Mutating a minibinder against a DUF3861 domain-containing protein

The target was a DUF3861 domain-containing protein from Sphingomonadaceae.

Target sequence: MPHRYRVTVEPLDAENTAAPLVFETANHDELFSIVERIRAKAIVPDDEAASFAIGLKLFTETMLHHRNHPLFANLAPHIGTFMKKLKATPVEES

Starting binder sequence: MSEEIRRVMEELKRRAEEEGQSMAREIYEMMLEEMERTSDEAELDRRLARIIEEYMPLSWDYD

The predicted pose of the binder on its target:
Amino acid sequence: MPHRYRVTVEPLDAENTAAPLVFETANHDELFSIVERIRAKAIVPDDEAASFAIGLKLFTETMLHHRNHPLFANLAPHIGTFMKKLKATPVEES
Amino acid sequence: MSEEIRRVMEELKRRAEEEGQSMAREIYEMMLEEMERTSDEAELDRRLARIIEEYMPLSWDYD
């Protein structure tokens, strides 16, 4: 069964009065564990790990489901290579 | 021949579902759908290989 989430994007700038964007999404992976796995690899600063991991997983879920659209089909081999390298990056032990 | 490969793929999908490997299950489903849509054997082989190479790495079911 896929993992289900509600995502809320809330503007923090005082000048931006837009209402929060709220949507539900499903992902094949449990996202919080992926965030921590990516944080442990230290490819980006700790305070960027969540945005990187969540962005990556939400984007690749869409790419998977729309793989026949030329935009995604042309990108997929490069993302596949990126994912292999990302997952092969060792965890930092500190 | 095609039917035998289909049965193997359905078994792989079923095992992935039983083991909680939801991405692998989805990818096997994609491959089964491609087998329904593509009758040319050489083209089918190429498309299945692309799915494995390009999309299986998206699965974090395997570290």

All structures and binding effects described here were computed, not measured.

The first mutant carried Met23Phe, in the binder's second helix, and was predicted to bind more tightly than the starting design. Like methionine, phenylalanine lay against target His28 and Leu64, and its rigid ring may have suited that patch better. Elsewhere, binder Glu33 gained a salt bridge to target Arg67 and the hydrogen bonds around target His28 rearranged. The mutation was kept.

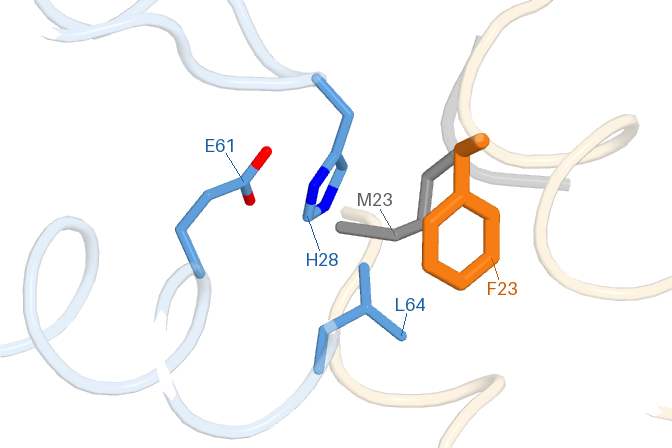
Met23Phe with target His28, Glu61 and Leu64, showing the old side chain in gray, the new one in orange and target residues in blue. The close-ups each come from a single predicted structure, whose polar contacts are dashed; the discussion ignores those that don't recur across predictions.

With Ser22Asn and Met30Gln, both in the second helix, the binder likely ranked below the best design so far. Asn22 hydrogen-bonded to the backbone of target Met1, while Gln30 exchanged packing against target Leu64 and Arg67 for hydrogen bonds to that arginine. Binder Phe23 also left target Leu64, and binder Glu33 lost its salt bridge. The new bonds may not have repaid these losses, though neither mutation could be blamed alone. Both were dropped.

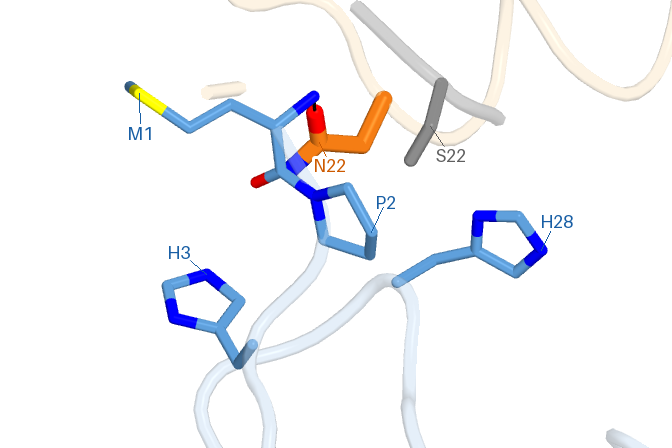
Ser22Asn with target Met1, Pro2, His3 and His28.

Glu26Gln, in the second helix, was paired with Leu58Ala, in the third, and the predicted advantage went to the best design so far. Glu26 had touched target Leu64 and formed a salt bridge with Arg67, while binder Leu58 had rested against target Thr60 and Met63. The mutant could not be placed reliably on the target. Losing the charge, the hydrophobic bulk or both may have been responsible, and neither mutation was kept.

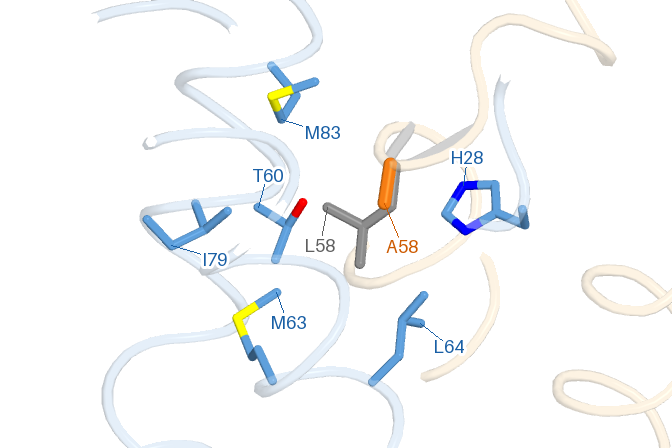
Leu58Ala with target His28, Thr60, Met63, Leu64, Ile79 and Met83.

The predicted effect of Trp60Lys, in the binder's C-terminal loop, was negative. Tryptophan had nestled among target Ile34, Ile38, Met83 and Leu86 and several charged residues, including Arg37 and Lys87. No dependable bound structure emerged for lysine, whose slender, positive side chain was probably a poor match for a hydrophobic site with basic neighbors. Trp60 stayed.

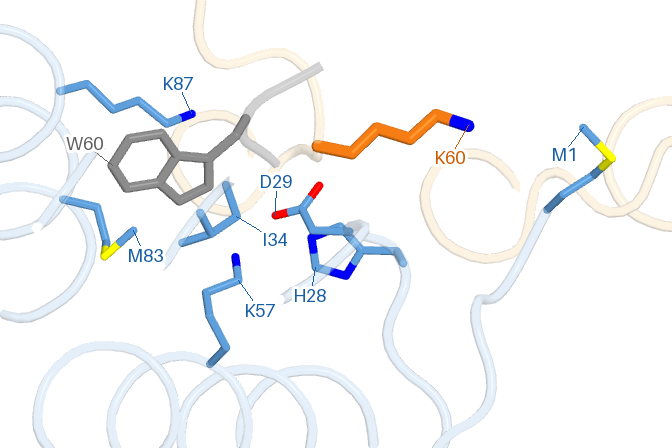
Trp60Lys with target residues including Asp29, Ile34, Lys57, Met83 and Lys87.

The mutant combining Tyr55Trp, in the third helix, with Asp63Asn, at the C-terminus, was predicted to bind about as tightly as the best design so far. Trp55 kept tyrosine's contacts with target Leu64, Arg67 and Ala76 and reached Met63, which binder Leu58 no longer touched. Asn63 gave up a salt bridge to target Lys87. The larger ring seemed mainly to redistribute packing, and the pair was set aside.

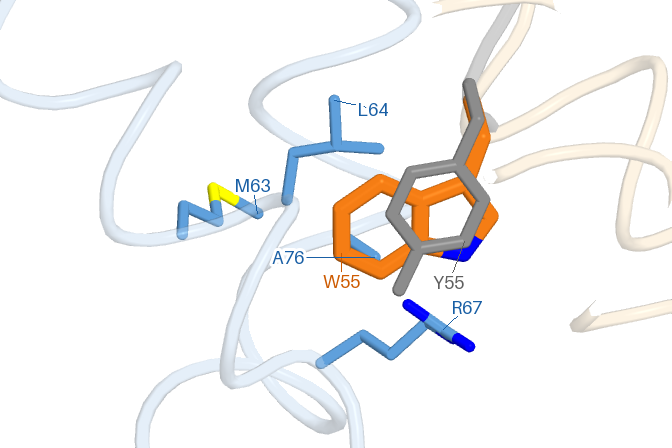
Tyr55Trp with target Met63, Leu64, Arg67 and Ala76.

With Gln21Val in a loop and Glu33Trp in the second helix, the binder likely ranked alongside the best design so far. Gln21 had only grazed target Met1, Glu33 had paired with target Arg67, and neither replacement made a lasting contact. That salt bridge was either dispensable or offset, perhaps by new hydrogen bonds from binder Glu26 to target His65 and from binder Ser59 to target Asp29. Neither mutation was adopted.

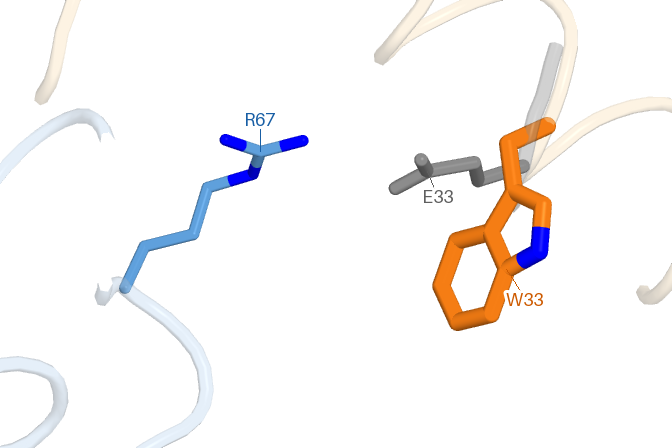
Glu33Trp with target Arg67.

When Ala49Glu and Pro57Ala, both in the third helix, were set against the best design so far, that design held a large predicted advantage. Ala49 had made no consistent contact, but Pro57 had sat against target Gly80 and Lys84, its backbone hydrogen-bonded to target Lys87. The mutant's binding mode was uncertain. Its place in the interface made proline the likelier cause, although the pair could not establish this. Both mutations were discarded.

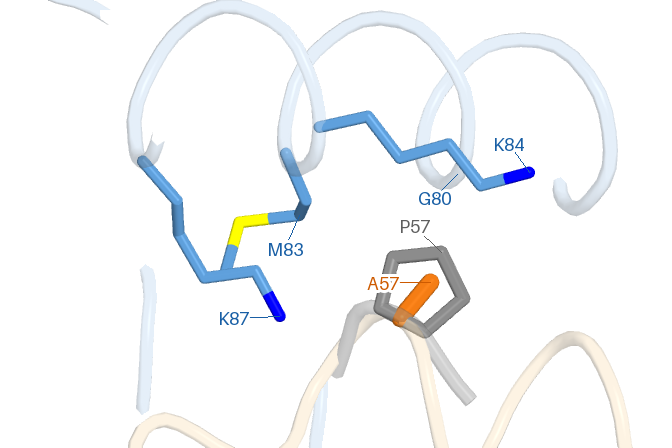
Pro57Ala with target Gly80, Met83, Lys84 and Lys87.

Trp60Asp, in the C-terminal loop, had a negative effect on computed binding. An acid might seem suited to target Arg37, Lys57 and Lys87, but the mutant yielded no trustworthy complex. Aspartate was probably too short and polar to replace the ring's packing against target Ile34, Ile38, Met83 and Leu86. Tryptophan was retained.

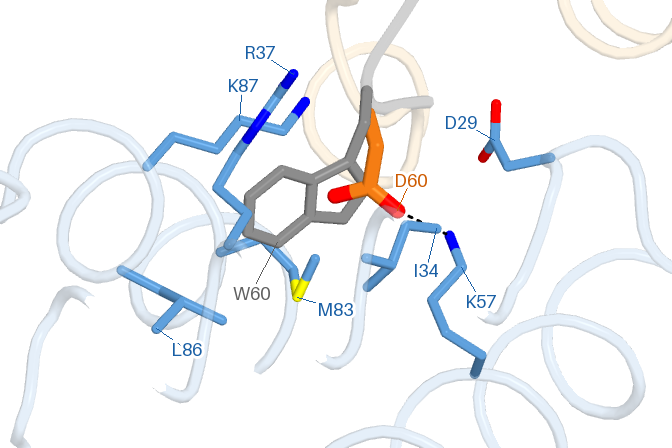
Trp60Asp with target residues including Ile34, Arg37, Lys57, Met83 and Lys87.

The Glu54Leu and Pro57Ile mutant, altered in the third helix, was expected to bind about as tightly as the best design so far. The binder shifted on the target. Position 54 moved from target Ala76 and Pro77 to Leu64 and Arg67, while binder Ile57 met target Gly80 and Met83 and preserved the backbone bond to Lys87. New packing elsewhere may have balanced the salt bridges lost by binder Glu33 and Glu53. The pair was not carried forward.

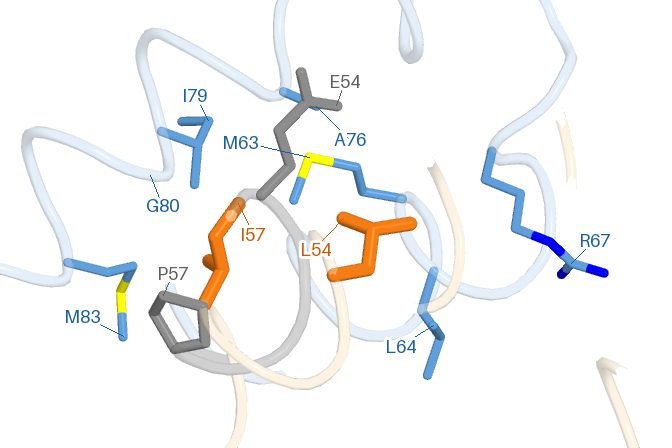
Pro57Ile and Glu54Leu with target residues including Leu64, Arg67, Ala76, Gly80 and Met83.

With Pro57Thr alone, the binder likely ranked far below the best design so far. Proline's fit against target Gly80 and Lys84 gave way to a complex that could not be modelled with confidence. Since isoleucine had been tolerated in one pair and alanine had fared badly in another, the position may have needed a nonpolar side chain of sufficient size. Pro57 stayed.

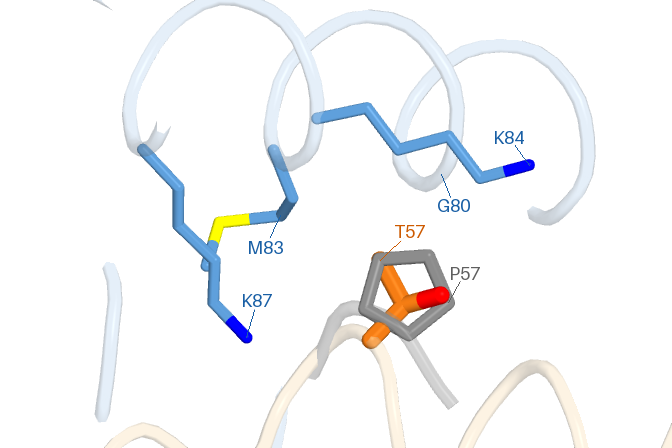
Pro57Thr with target Gly80, Met83, Lys84 and Lys87.

Leu32Gln, in the second helix, was compared with the best design so far, and the predicted advantage went to the mutant. Neither side chain made sustained contact with the target. Binder Glu26 gained a hydrogen bond to target His65 and binder Met30 left target Leu64, but both changes had also appeared in an earlier tie, so the contacts did not explain the gain. The mutation joined Met23Phe.

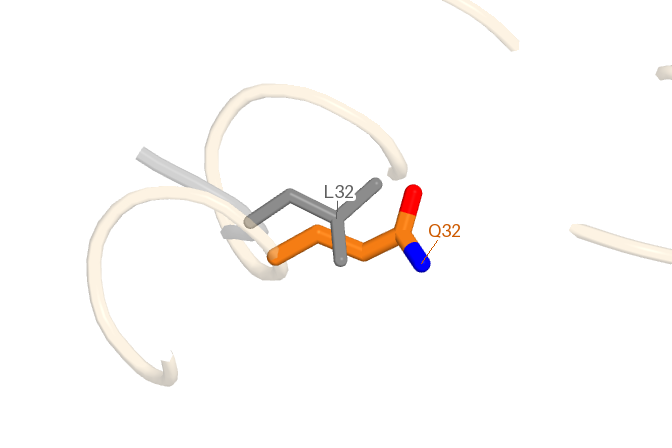
Leu32Gln, with no target residue near enough to be drawn.

The modelled effect of Trp60Arg on binding was negative. Arginine kept the loop's backbone bond to target Asp29, touched Ile34 and hydrogen-bonded to Ser33. However, it lost the packing against target Ile38, Met83 and Leu86 and brought a positive charge near target Arg37. Charge again seemed a poor substitute for hydrophobic contact here, and the mutation was rejected.

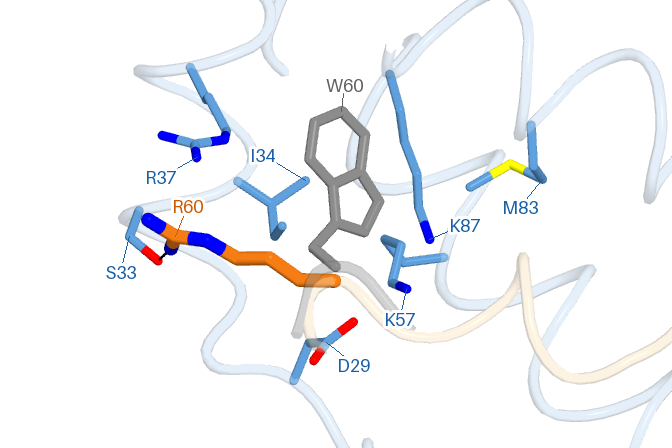
Trp60Arg with target residues including Asp29, Ser33, Ile34, Arg37 and Met83.

The mutant carrying Glu54Asn, in the third helix, and Asp61Glu, in the C-terminal loop, was predicted to bind more tightly than the best design so far. Asn54 kept the contacts with target Ala76 and Pro77. Asp61 had merely sat near the like-charged target Asp29. Glu61 remained close, but hydrogen-bonded to that residue through its own backbone, and also to target His3 and the backbone of target Glu30. Glutamate's longer reach plausibly helped, though the mutations were not tested separately. Both were kept.

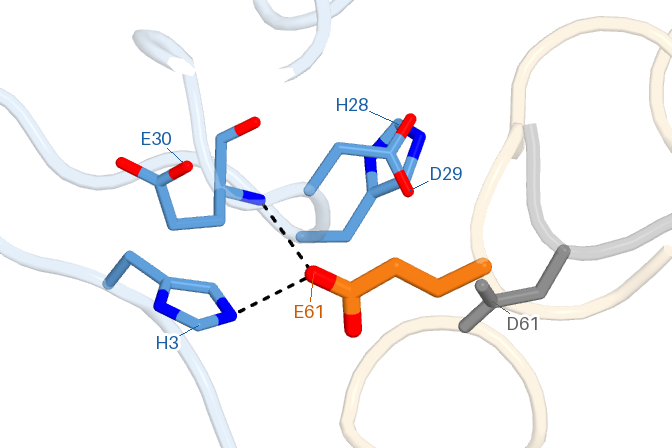
Asp61Glu with target His3, His28, Asp29 and Glu30.

With Phe23Tyr in the second helix, the binder likely ranked below the best design so far. The ring still lay against target His28 and Leu64, but binder Gly20, Leu58 and Ser59 lost hydrogen bonds to the target. The added hydroxyl may have been awkward to accommodate, disturbing the fit elsewhere. Phe23 remained.

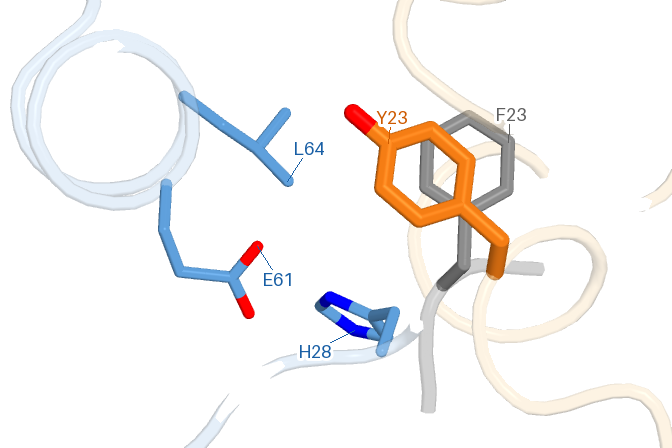
Phe23Tyr with target His28, Glu61 and Leu64.

Asp63Ala against the best design so far was a predicted tie. Alanine removed the terminal side chain's salt bridge to target Lys87 and offered no stable contact in return. Ion pairs at flexible chain ends often contribute little, which may have been the case here. The mutation was not adopted.

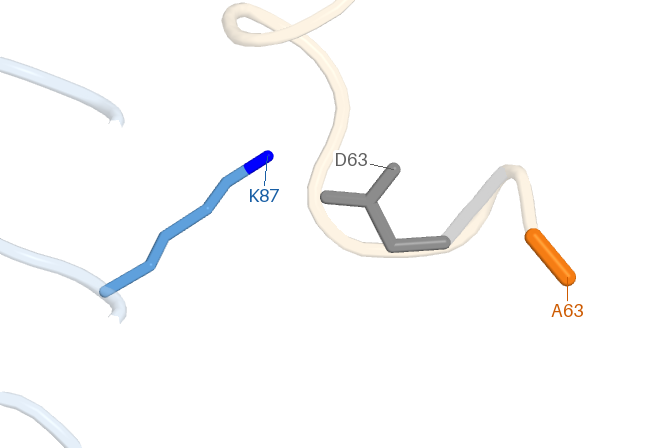
Asp63Ala with target Lys87.

The computed effect of Asp63Trp on binding was neutral. A backbone hydrogen bond to target Lys87 replaced the salt bridge, and binder Ser59 lost its bond to target Asp29. The large ring apparently found no surface to cover at the chain's end, and Asp63 stayed.

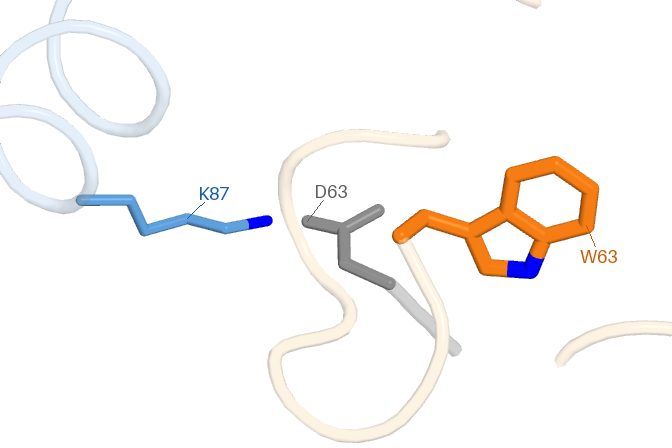
Asp63Trp with target Lys87.

The Trp60Leu mutant was predicted to bind about as tightly as the best design so far. Leucine reached less of the site than tryptophan but still fitted against target Ile34, Ile38, Met83, Leu86 and Lys87, while contacts elsewhere were both gained and lost. Set beside the charged replacements, this suggested that hydrophobic character mattered more than an aromatic ring. With no gain, Trp60 was retained.

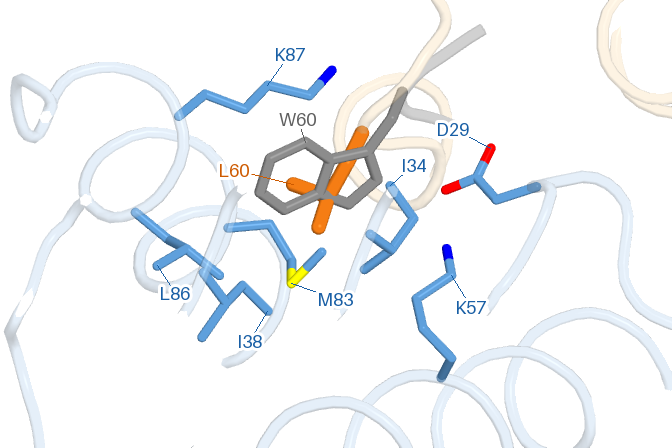
Trp60Leu with target residues including Ile34, Ile38, Met83, Leu86 and Lys87.

With Asp63Glu, the binder likely ranked level with the best design so far. Glutamate preserved the salt bridge to target Lys87 and added some packing against it. This fitted the view that the terminal side chain mattered little, and the design was left unchanged.

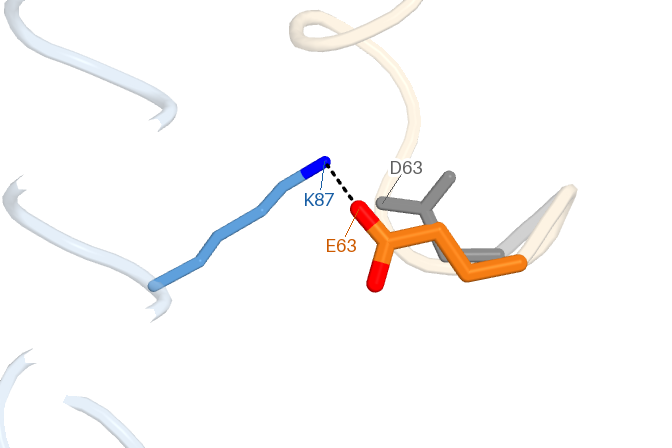
Asp63Glu with target Lys87.

Met30Asn, in the second helix, and Met56Ile, in the third, together held a large predicted advantage over the best design so far. Asn30 kept methionine's contact with target Arg67 and added a hydrogen bond to it through the binder's backbone. Ile56, like its predecessor, only brushed target Lys87. Binder Ser22 settled against target Met1 and Pro2 and hydrogen-bonded to His28, while binder Leu58 lost its bond to that histidine. These modest changes did not fully explain the size of the gain, and neither mutation could be credited alone. Both were kept.

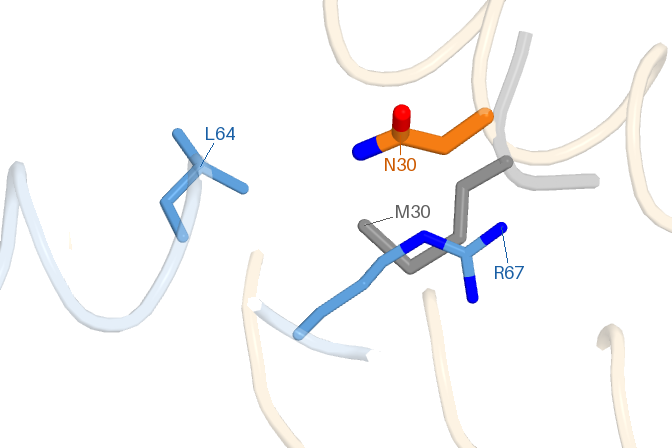
Met30Asn with target Leu64 and Arg67.

The best design overall carried Met23Phe, Met30Asn, Leu32Gln, Glu54Asn, Met56Ile and Asp61Glu. It was predicted to bind far better than the starting design, with a confidently modelled interface.

Final binder sequence: MSEEIRRVMEELKRRAEEEGQSFAREIYENMQEEMERTSDEAELDRRLARIIENYIPLSWEYD

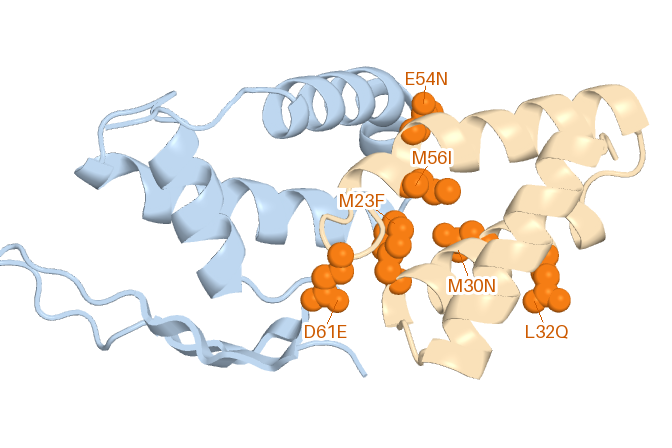
The final complex, with the target in pale blue, the binder in pale orange and the mutated side chains as orange spheres.

The predictions favored a binder that met this target with well-fitted nonpolar side chains. At binder position 23, phenylalanine did better than methionine or tyrosine against target His28 and Leu64. Position 60 needed a hydrophobic residue, tryptophan or leucine, among target Ile34, Ile38, Met83 and Leu86. Proline suited position 57, beside target Lys84 and Lys87, with isoleucine tolerated in a paired mutant that sat differently. An aromatic residue at 55 and leucine at 58 covered the surface around target Met63, although neither position was varied alone.

Around these contacts, the favored design used polar side chains: binder Ser22 and Glu26 at target His28, binder Asn30, Glu33 and Glu34 around target Arg67, and binder Glu61 at target His3. Support for Asn30 and Glu61 came only together with Ile56 and Asn54, respectively. Glutamine was favored at position 32 without steadily touching the target, and position 63 accepted every residue tried. The predictions argued against a charged side chain at 60, a ring hydroxyl at 23 and, most strongly, threonine or possibly alanine at 57.